Q: The target is the sulfur carrier protein ThiS.

Target sequence: MNISVNGEPRQVAPGTPLDDVVRTLTAAPSGVAAALNETVVPRTRWSSTSLAEGDRVEILTAVQGG

Starting nanobody, numbered sequentially like the target: QVQLQESGGGLEQPGGSLRLSCATSGVGLVPVADGWYRQAPGKQRELVATFGLAGRTYYADFVEGRFTISRDNAKNTVYLQMNGLRPEDTAVYYCHAEMYNLDTEIESDYWGQGTQVTVSS

Co-folded model of the target and the binder:
């Protein structure tokens, strides 16, 4: 099935959890947030959130600094 | 403590250009949406432009293609490029950010103090 990740097309298996997509993009998920169709999904729900055809995933990085 | 610091306002002639900047600070916060609002004397604050997830943009009808919102993620800065300025664009321009806190999992709204844009006739 086809989704987008940060605006880039990606094919994943049906029923792929959001957690799998995040972990393929970063080894350090503690510093990122993930949004599905413009709604932030809390980290505790990534493994229970199944992706569907046409879903839009955004991996968002926290502000660095201070 | 989240801080939004606007800059780039000033006095300009009709037809001129200005670029507003809004730098965001706040460790552990994720920008979800950014926007620019304006308030002229005696009027209510009104939306000018928004920059959302995936770079989706919205502009108020009065912008008429003259302004462009953008974001530099490396600098945590949002911009408003203002071209074709008109006297009716005279206002205080405020930046706005929706930020997601990674620790508390709460989204909150933050506002800058505003920067004056004045377009003379």
């Amino acid at each position: 099935m086809n989704i987008s990740v940060n605006g880039e097309p990606r094919q994943v298996a049906p029923g792929t959890p959001l957690d799998d997509v995040v972990r393929t993009l970063t080894a350090a998920p503690s510093g990122v947030a993930a949004a599905l169709n413009e709604t932030v999904v809390p980290r505790t729900r990534w493994s229970s959130t199944s992706l569907a055809e046409g879903d839009r995933v955004e991996i968002l990085t926290a502000v660095q600094g201070g | 403590q989240v801080q939004l610091q606007e800059s780039g306002g000033g006095l300009e002639q009709p037809g001129g250009s200005l670029r507003l900047s809004c730098a965001t600070s706040g460790v552990g916060l994720v920008p979800v949406a950014d926007g620019w609002y304006r308030q002229a004397p005696g009027k209510q604050r009104e939306l000018v432009a928004t920059f959302g997830l995936a770079g989706r943009t919205y502009y108020a009808d009065f912008v008429e293609g003259r302004f462009t919102i953008s974001r530099d993620n490396a600098k945590n800065t949002v911009y408003l490029q203002m071209n074709g300025l008109r006297p009716e664009d005279t206002a205080v321009y405020y930046c706005h950010a929706e930020m997601y806190n990674l620790d508390t999992e709460i989204e909150s709204d933050y506002w800058g103090q505003g920067t004056q844009v004045t377009v003379s006739s």

A: Every structure and binding effect here is a model's prediction, presumably a reasonable guess, and none is measured.

Q: The first mutant makes the binder edits G26D and Y100G. G26 in CDR1 grazes the target's V63, and Y100 in CDR3 rests on its A33 and V40. What happens?

A: It ranks worse than the start, which remains the current lead. No reliable binding pose emerges. Removing a ring from a hydrophobic patch is a plausible cause, though the new aspartate may contribute.

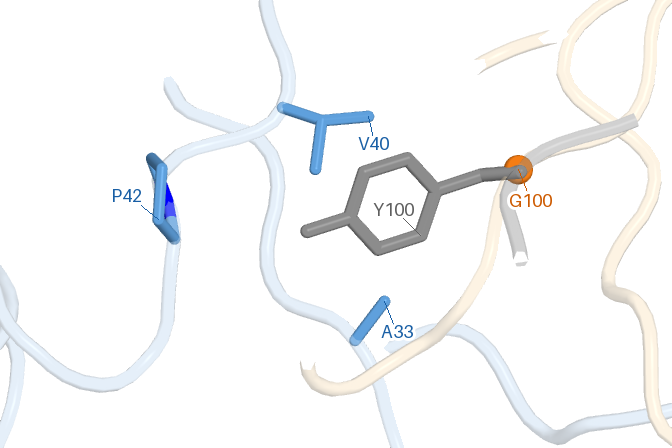
Y100G near target A33, V40 and P42, overlaid on the earlier pose, with the old side chain gray, the new residue orange and the target blue. These views use one predicted model apiece and draw its polar contacts as dashes; the text goes by what most predictions agree on, which may be fewer bonds.

Q: How about L29V and D34N in CDR1? L29 forms a backbone hydrogen bond with the target's V63, while D34 has no stable contact.

A: Predicted affinity increases, and this becomes the current lead. V29 keeps the hydrogen bond and also packs against V63, although the binder's V27 leaves target G65. The compact valine may fit better, but N34, still without a contact, could help indirectly.

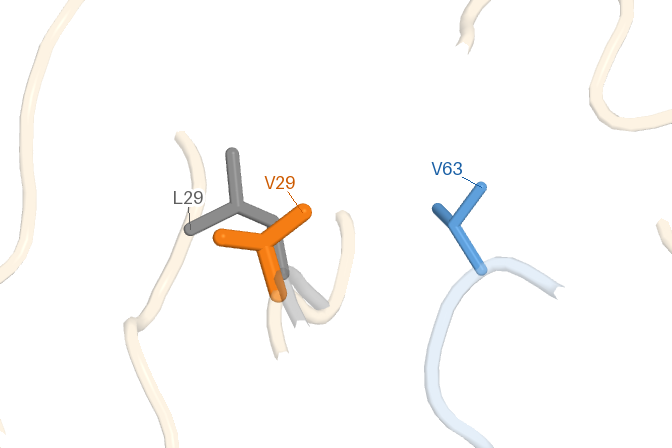
L29V beside target V63.

Q: Take V30T with P31I. V30 lies against the target's A33, L60 and A62, and P31 skims its T61 and V63.

A: The ranking is about level, so neither edit is kept. T30 contacts L60 and T61, I31 packs against V63, and the binder's L53 picks up target E58. Gains and losses may cancel.

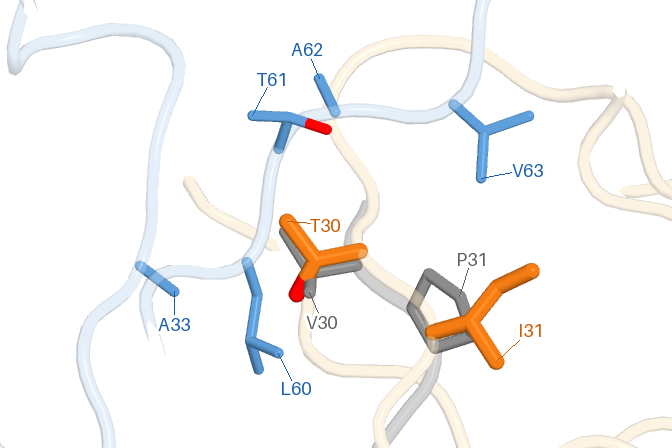
V30T and P31I among target A33, L60, T61, A62 and V63.

Q: In CDR3, L102 sits on the target's G31 and A33, and E105 on its P42. What do L102I and E105R do?

A: Predicted affinity drops sharply, and the model cannot place the binder with confidence. Isoleucine branches closer to the backbone and may fit poorly, while arginine brings positive charge toward the target's R43. Either could be responsible.

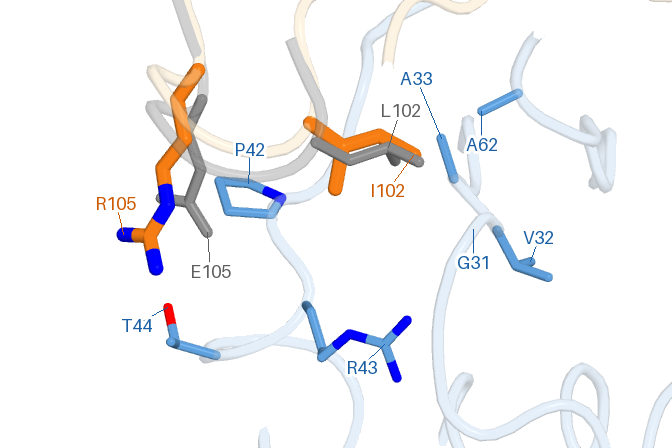
L102I and E105R with target G31, V32, A33, P42 and R43.

Q: And L102G with E107T? L102 covers target G31 and A33, while E107 only brushes V40.

A: This ranks far worse than the current lead and has no dependable pose. Glycine removes the leucine's hydrophobic bulk and loosens the loop, which seems likelier to matter than losing E107's marginal contact.

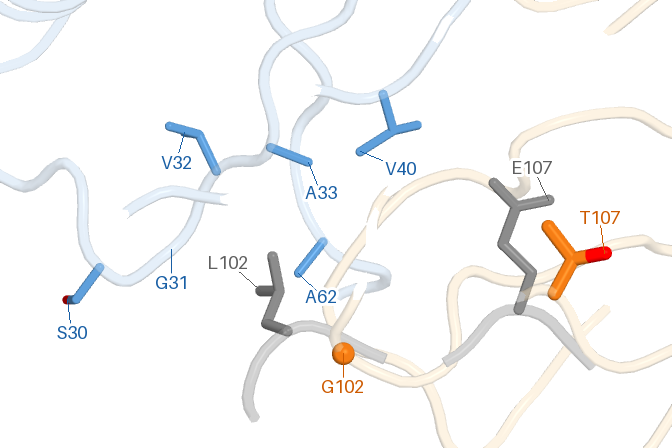
L102G and E107T overlaid on the earlier pose, near target G31, V32, A33 and V40.

Q: What about P31I with Y100W? P31 lightly touches the target's T61 and V63, and Y100 lies on A33 and V40.

A: The mutant ranks better and takes over as the current lead. I31 packs against V63, and W100 spans V40 and P42. The binder's E105 gains a hydrogen bond to the backbone of target R43, while V30 loses target A62. Both larger side chains probably cover more nonpolar surface, though their shares cannot be separated.

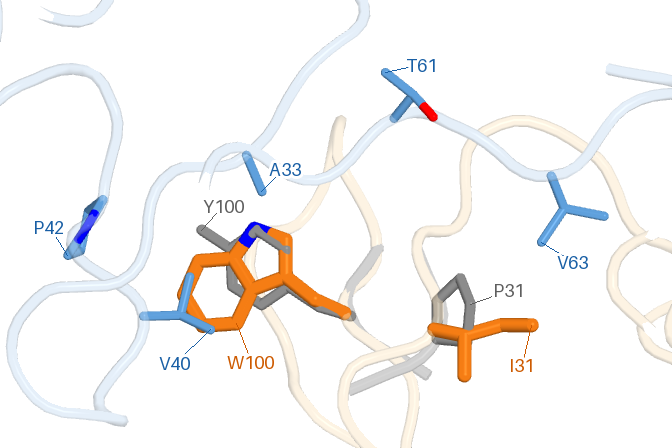
Y100W and P31I with target A33, V40, P42, T61 and V63.

Q: Now V27L and V30T. V27 has no lasting contact, and V30 presses on the target's A33 and L60.

A: There is a large decrease in predicted affinity. L27 just reaches target G65, while T30 contacts L60, T61 and A62 but leaves A33. Threonine also left A33 in the earlier neutral mutant, so that alone is no explanation. The leucine or the changed background may matter.

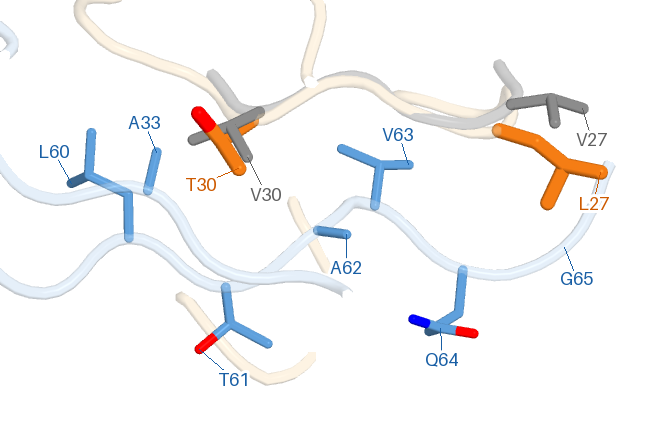
V30T and V27L near target A33, L60, T61, A62 and G65.

Q: Neither G55 in CDR2 nor E107 in CDR3 holds a steady contact in the current lead. How do G55S and E107F fare?

A: Predicted affinity rises, making this the current lead. F107 packs on the target's V40, a nonpolar partner that suits a ring better than a carboxylate. S55 makes no stable contact, but its neighbor A54 now touches target E38 and hydrogen-bonds through its backbone to target E58. Serine may steady CDR2, so both edits could contribute.

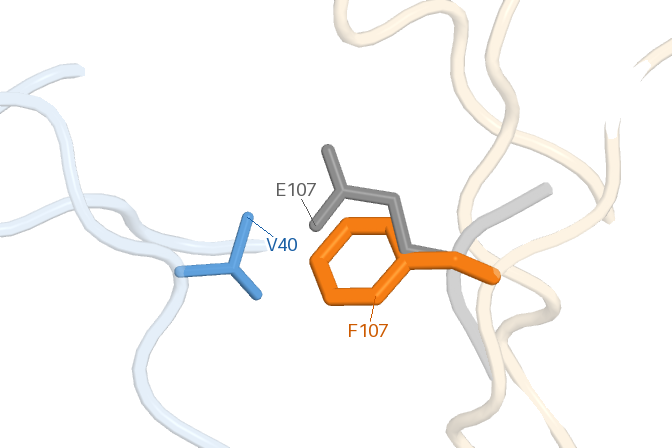
E107F beside target V40.

Q: Consider A54R with W100Y. A54 has those contacts with target E38 and E58, and W100 covers V40 and P42.

A: It ranks worse. R54 keeps the E58 bond, adds a salt bridge to E38 and hydrogen-bonds to target S4, but also lies against the target's positively charged R56. Y100 returns to A33 and V40, the binder's E105 loses its bond to R43, and V30 regains A62. Charge repulsion or the smaller ring may outweigh the additions.

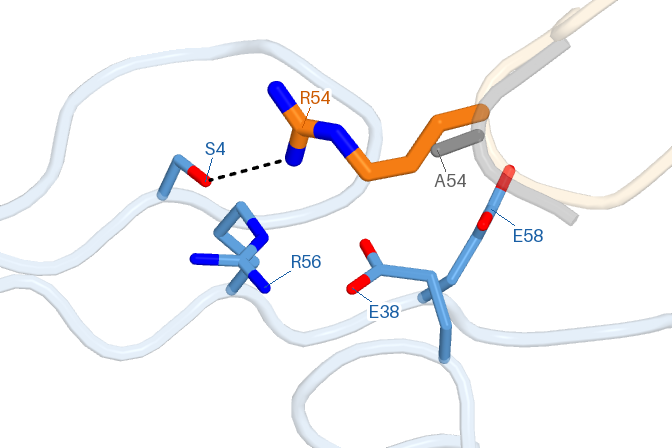
A54R among target S4, E38, R56 and E58.

Q: What of T57K and Y58F, at CDR2 positions with no regular target contact?

A: Predicted affinity is essentially unchanged, and the current lead stays. Neither new side chain engages the target, which probably explains the tolerance.

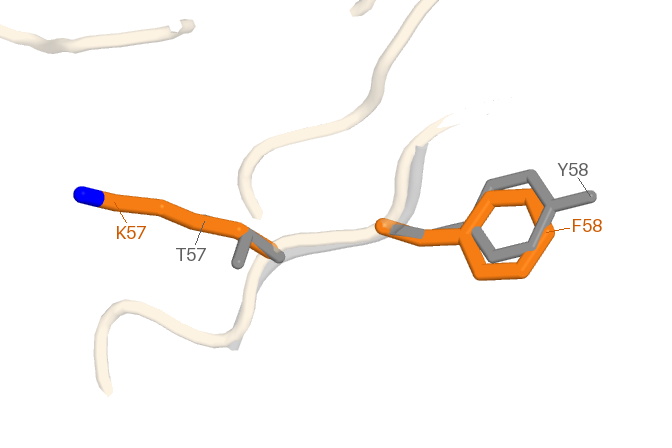
T57K and Y58F, with no target residue near enough to draw.

Q: Suppose the edits are A54G and N101D. A54 touches target E38 and bonds to E58, while N101 has no steady partner.

A: The mutant ranks about the same and is not adopted. G54 loses the E38 packing but keeps the backbone bond to E58, and D101 finds no partner. The alanine's methyl group appears dispensable.

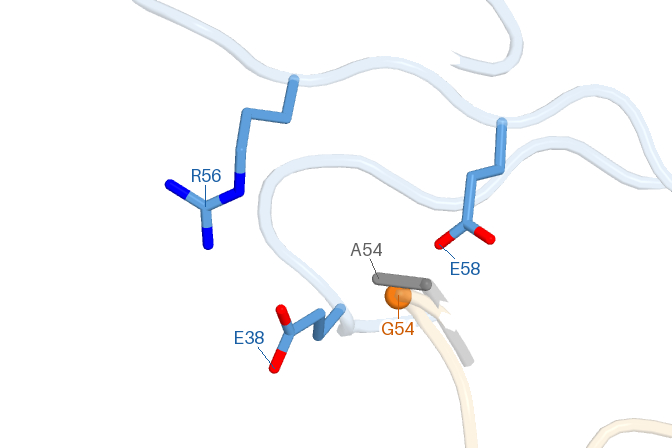
A54G near target E38, R56 and E58.

Q: How does A54K do alongside L102S? A54 meets target E38 and E58, and L102 now lies across G31, V32 and A33.

A: Far worse is how it ranks, with no convincing pose. A small polar serine is presumably a poor substitute for leucine on that nonpolar stretch, and lysine may be repelled by the target's R56.

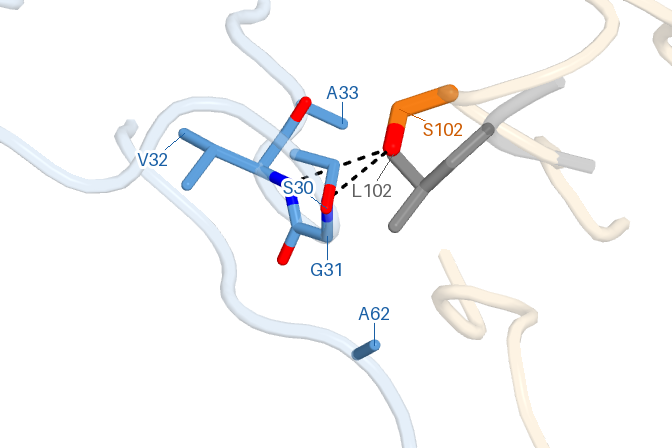
L102S near target G31, V32, A33 and A62.

Q: G26 loosely borders the target's tail, V63 through G66, and F107 rests on V40. What follows from G26H and F107I?

A: Predicted affinity falls steeply. H26 grazes only V63, and I107 has no stable contact, although the binder's L102 picks up target A62. Isoleucine may lack the ring's reach, and histidine may disfavor a loop shape that glycine allows.

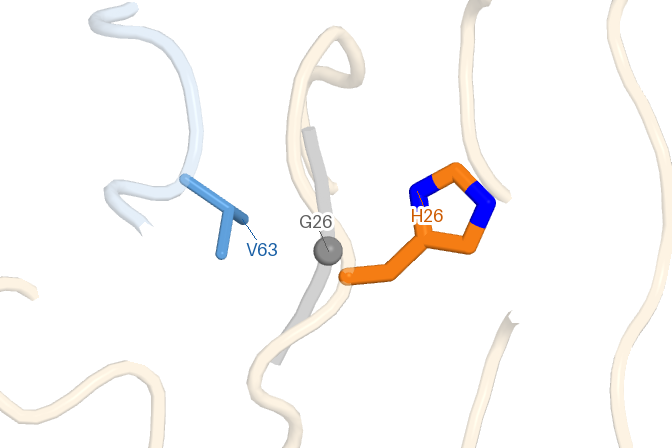
G26H beside target V63.

Q: Take L53N and A54H in CDR2. L53 packs against the target's E38 and L60, and A54 contacts E38 and E58.

A: This mutant ranks much worse, and its placement is uncertain. Asparagine puts a polar amide where leucine met the hydrophobic L60, and histidine could crowd the site where A54's backbone bonds to E58. Both are plausible costs.

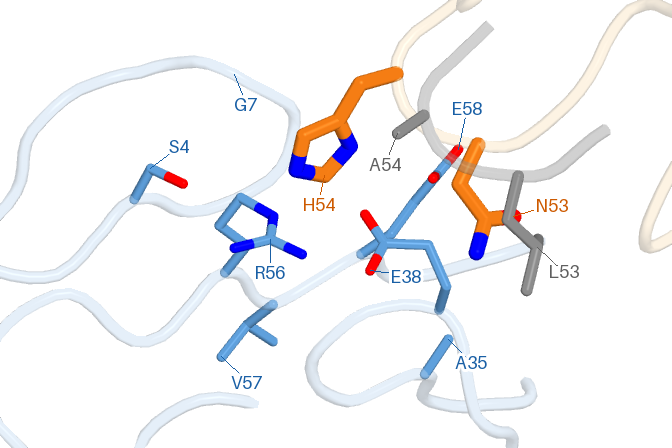
A54H and L53N with target S4, A35, E38, R56 and E58.

Q: What about V30L with E105K? V30 sits against target A33 and L60, and E105 packs on P42 while bonding to the backbone of R43.

A: Predicted affinity decreases greatly, with no trustworthy pose. Lysine cannot accept a hydrogen bond as glutamate does, and it brings like charge toward R43. Leucine may also be too long for position 30.

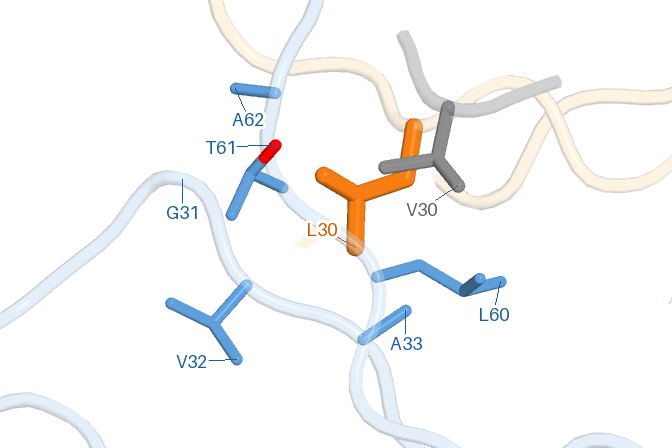
V30L among target G31, V32, A33, L60 and A62.

Q: And G26L with E105P? G26 skirts the target's tail, and E105 engages its P42 and R43.

A: The ranking is far worse. P105 has no steady contact, and L26 merely brushes V63. The binder's V27 gains target Q64 and G65, and G28 forms a backbone bond with V63, but T24 loses V63, A54 loses E38 and L102 loses V32. The missing glutamate and a shifted CDR1 may both hurt.

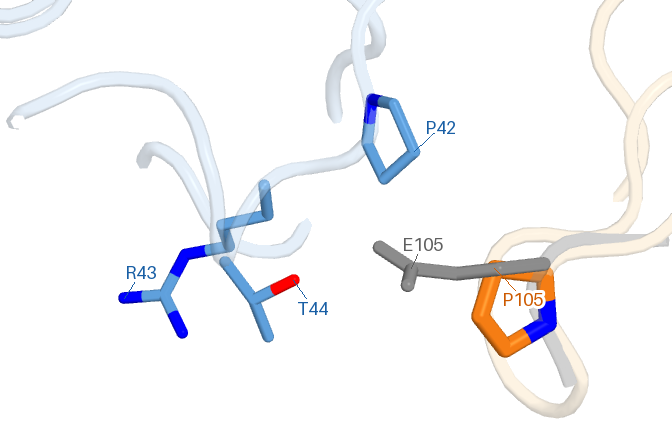
E105P near target P42, R43 and T44.

Q: How do G26M and W100P compare with the current lead? G26 lies lightly along the target's tail, and W100 covers V40 and P42.

A: They bring a steep decline in predicted affinity, and the model settles on no clear pose. Proline removes the broad aromatic surface and constrains the CDR3 backbone. Methionine at 26 may add to the damage.

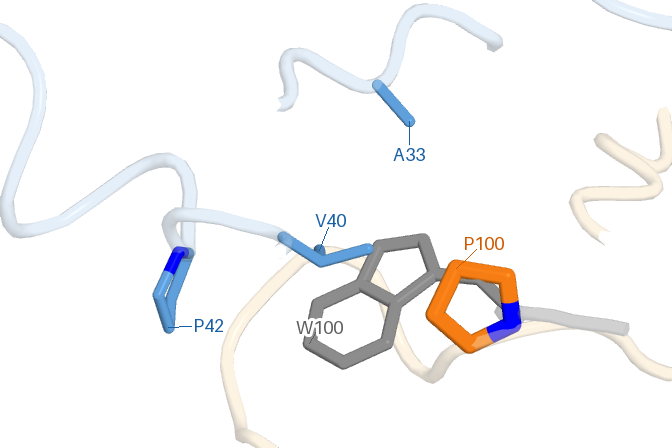
W100P near target A33, V40 and P42.

Q: What happens with V27Y and V30W? V27 faintly touches target G65 and G66, while V30 packs against A33 and L60.

A: The pair ranks far worse and gives no reliable pose. Tryptophan probably overfills the space that valine occupies, though the tyrosine could also disturb CDR1.

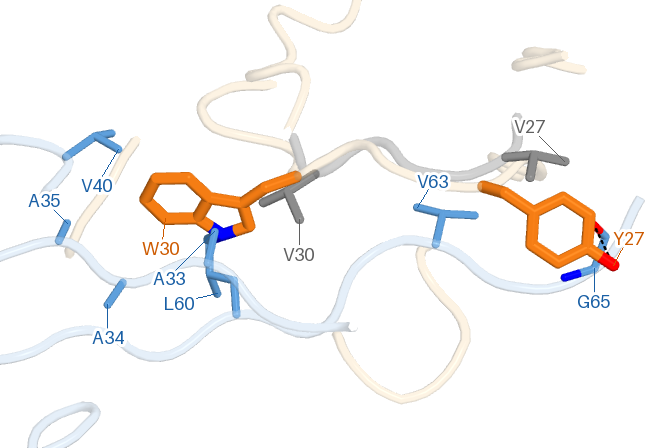
V30W and V27Y with target A33, A35, V40, L60, V63 and G65.

Q: Consider G26Q and E105I, again replacing the glycine by the target's tail and the glutamate at its P42 and R43.

A: Predicted affinity is much lower, and the binding position is unresolved. Isoleucine is nonpolar enough for P42, but its side chain cannot hydrogen-bond to R43. Losing the glycine may matter too.

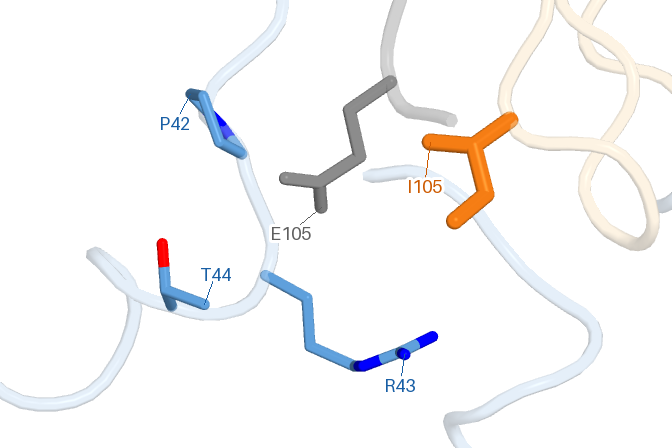
E105I overlaid on the earlier pose, near target P42, R43 and T44.

Q: Which design is best overall?

A: The current lead, carrying L29V, P31I, D34N, G55S, Y100W and E107F. It ranks far better than the start, and its predicted interface is moderately confident.

Final sequence: QVQLQESGGGLEQPGGSLRLSCATSGVGVVIVANGWYRQAPGKQRELVATFGLASRTYYADFVEGRFTISRDNAKNTVYLQMNGLRPEDTAVYYCHAEMWNLDTEIFSDYWGQGTQVTVSS

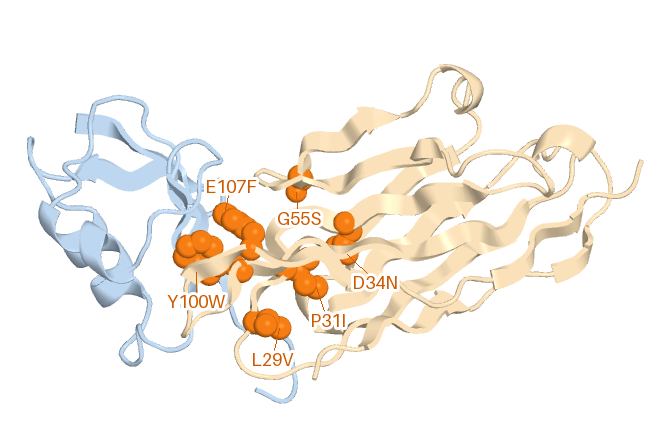
The final complex, with the target pale blue, the binder pale orange and side chains that differ from the start as orange spheres.

Q: What does this target want from a binder?

A: The predictions favor well-fitted hydrophobic side chains supported by hydrogen bonds involving the backbone. In CDR1, V29 and I31 gather around the target's V63, helped by framework T24 and N76, and a compact V30 fits against target A33 and L60.

In CDR2, they favor a hydrophobic L53 against target L60 and E38, and a small residue at 54 whose backbone bonds to target E58. The binder's R56 forms a salt bridge with E38, despite lying near the target's own R56.

In CDR3, they favor aromatic W100 and F107 over target V40, with the tryptophan reaching P42. Leucine at 102 suits the target's G31 to A33, and glutamate at 105 bonds to the R43 backbone.

The predictions disfavor bulk at 30, large or positive residues at 54, loss of the rings at 100 and 107, and replacement of G26, L53, L102 or E105. Positions 57, 58 and 101 appear more tolerant. Because every mutant pairs its edits, each single-position preference remains an inference.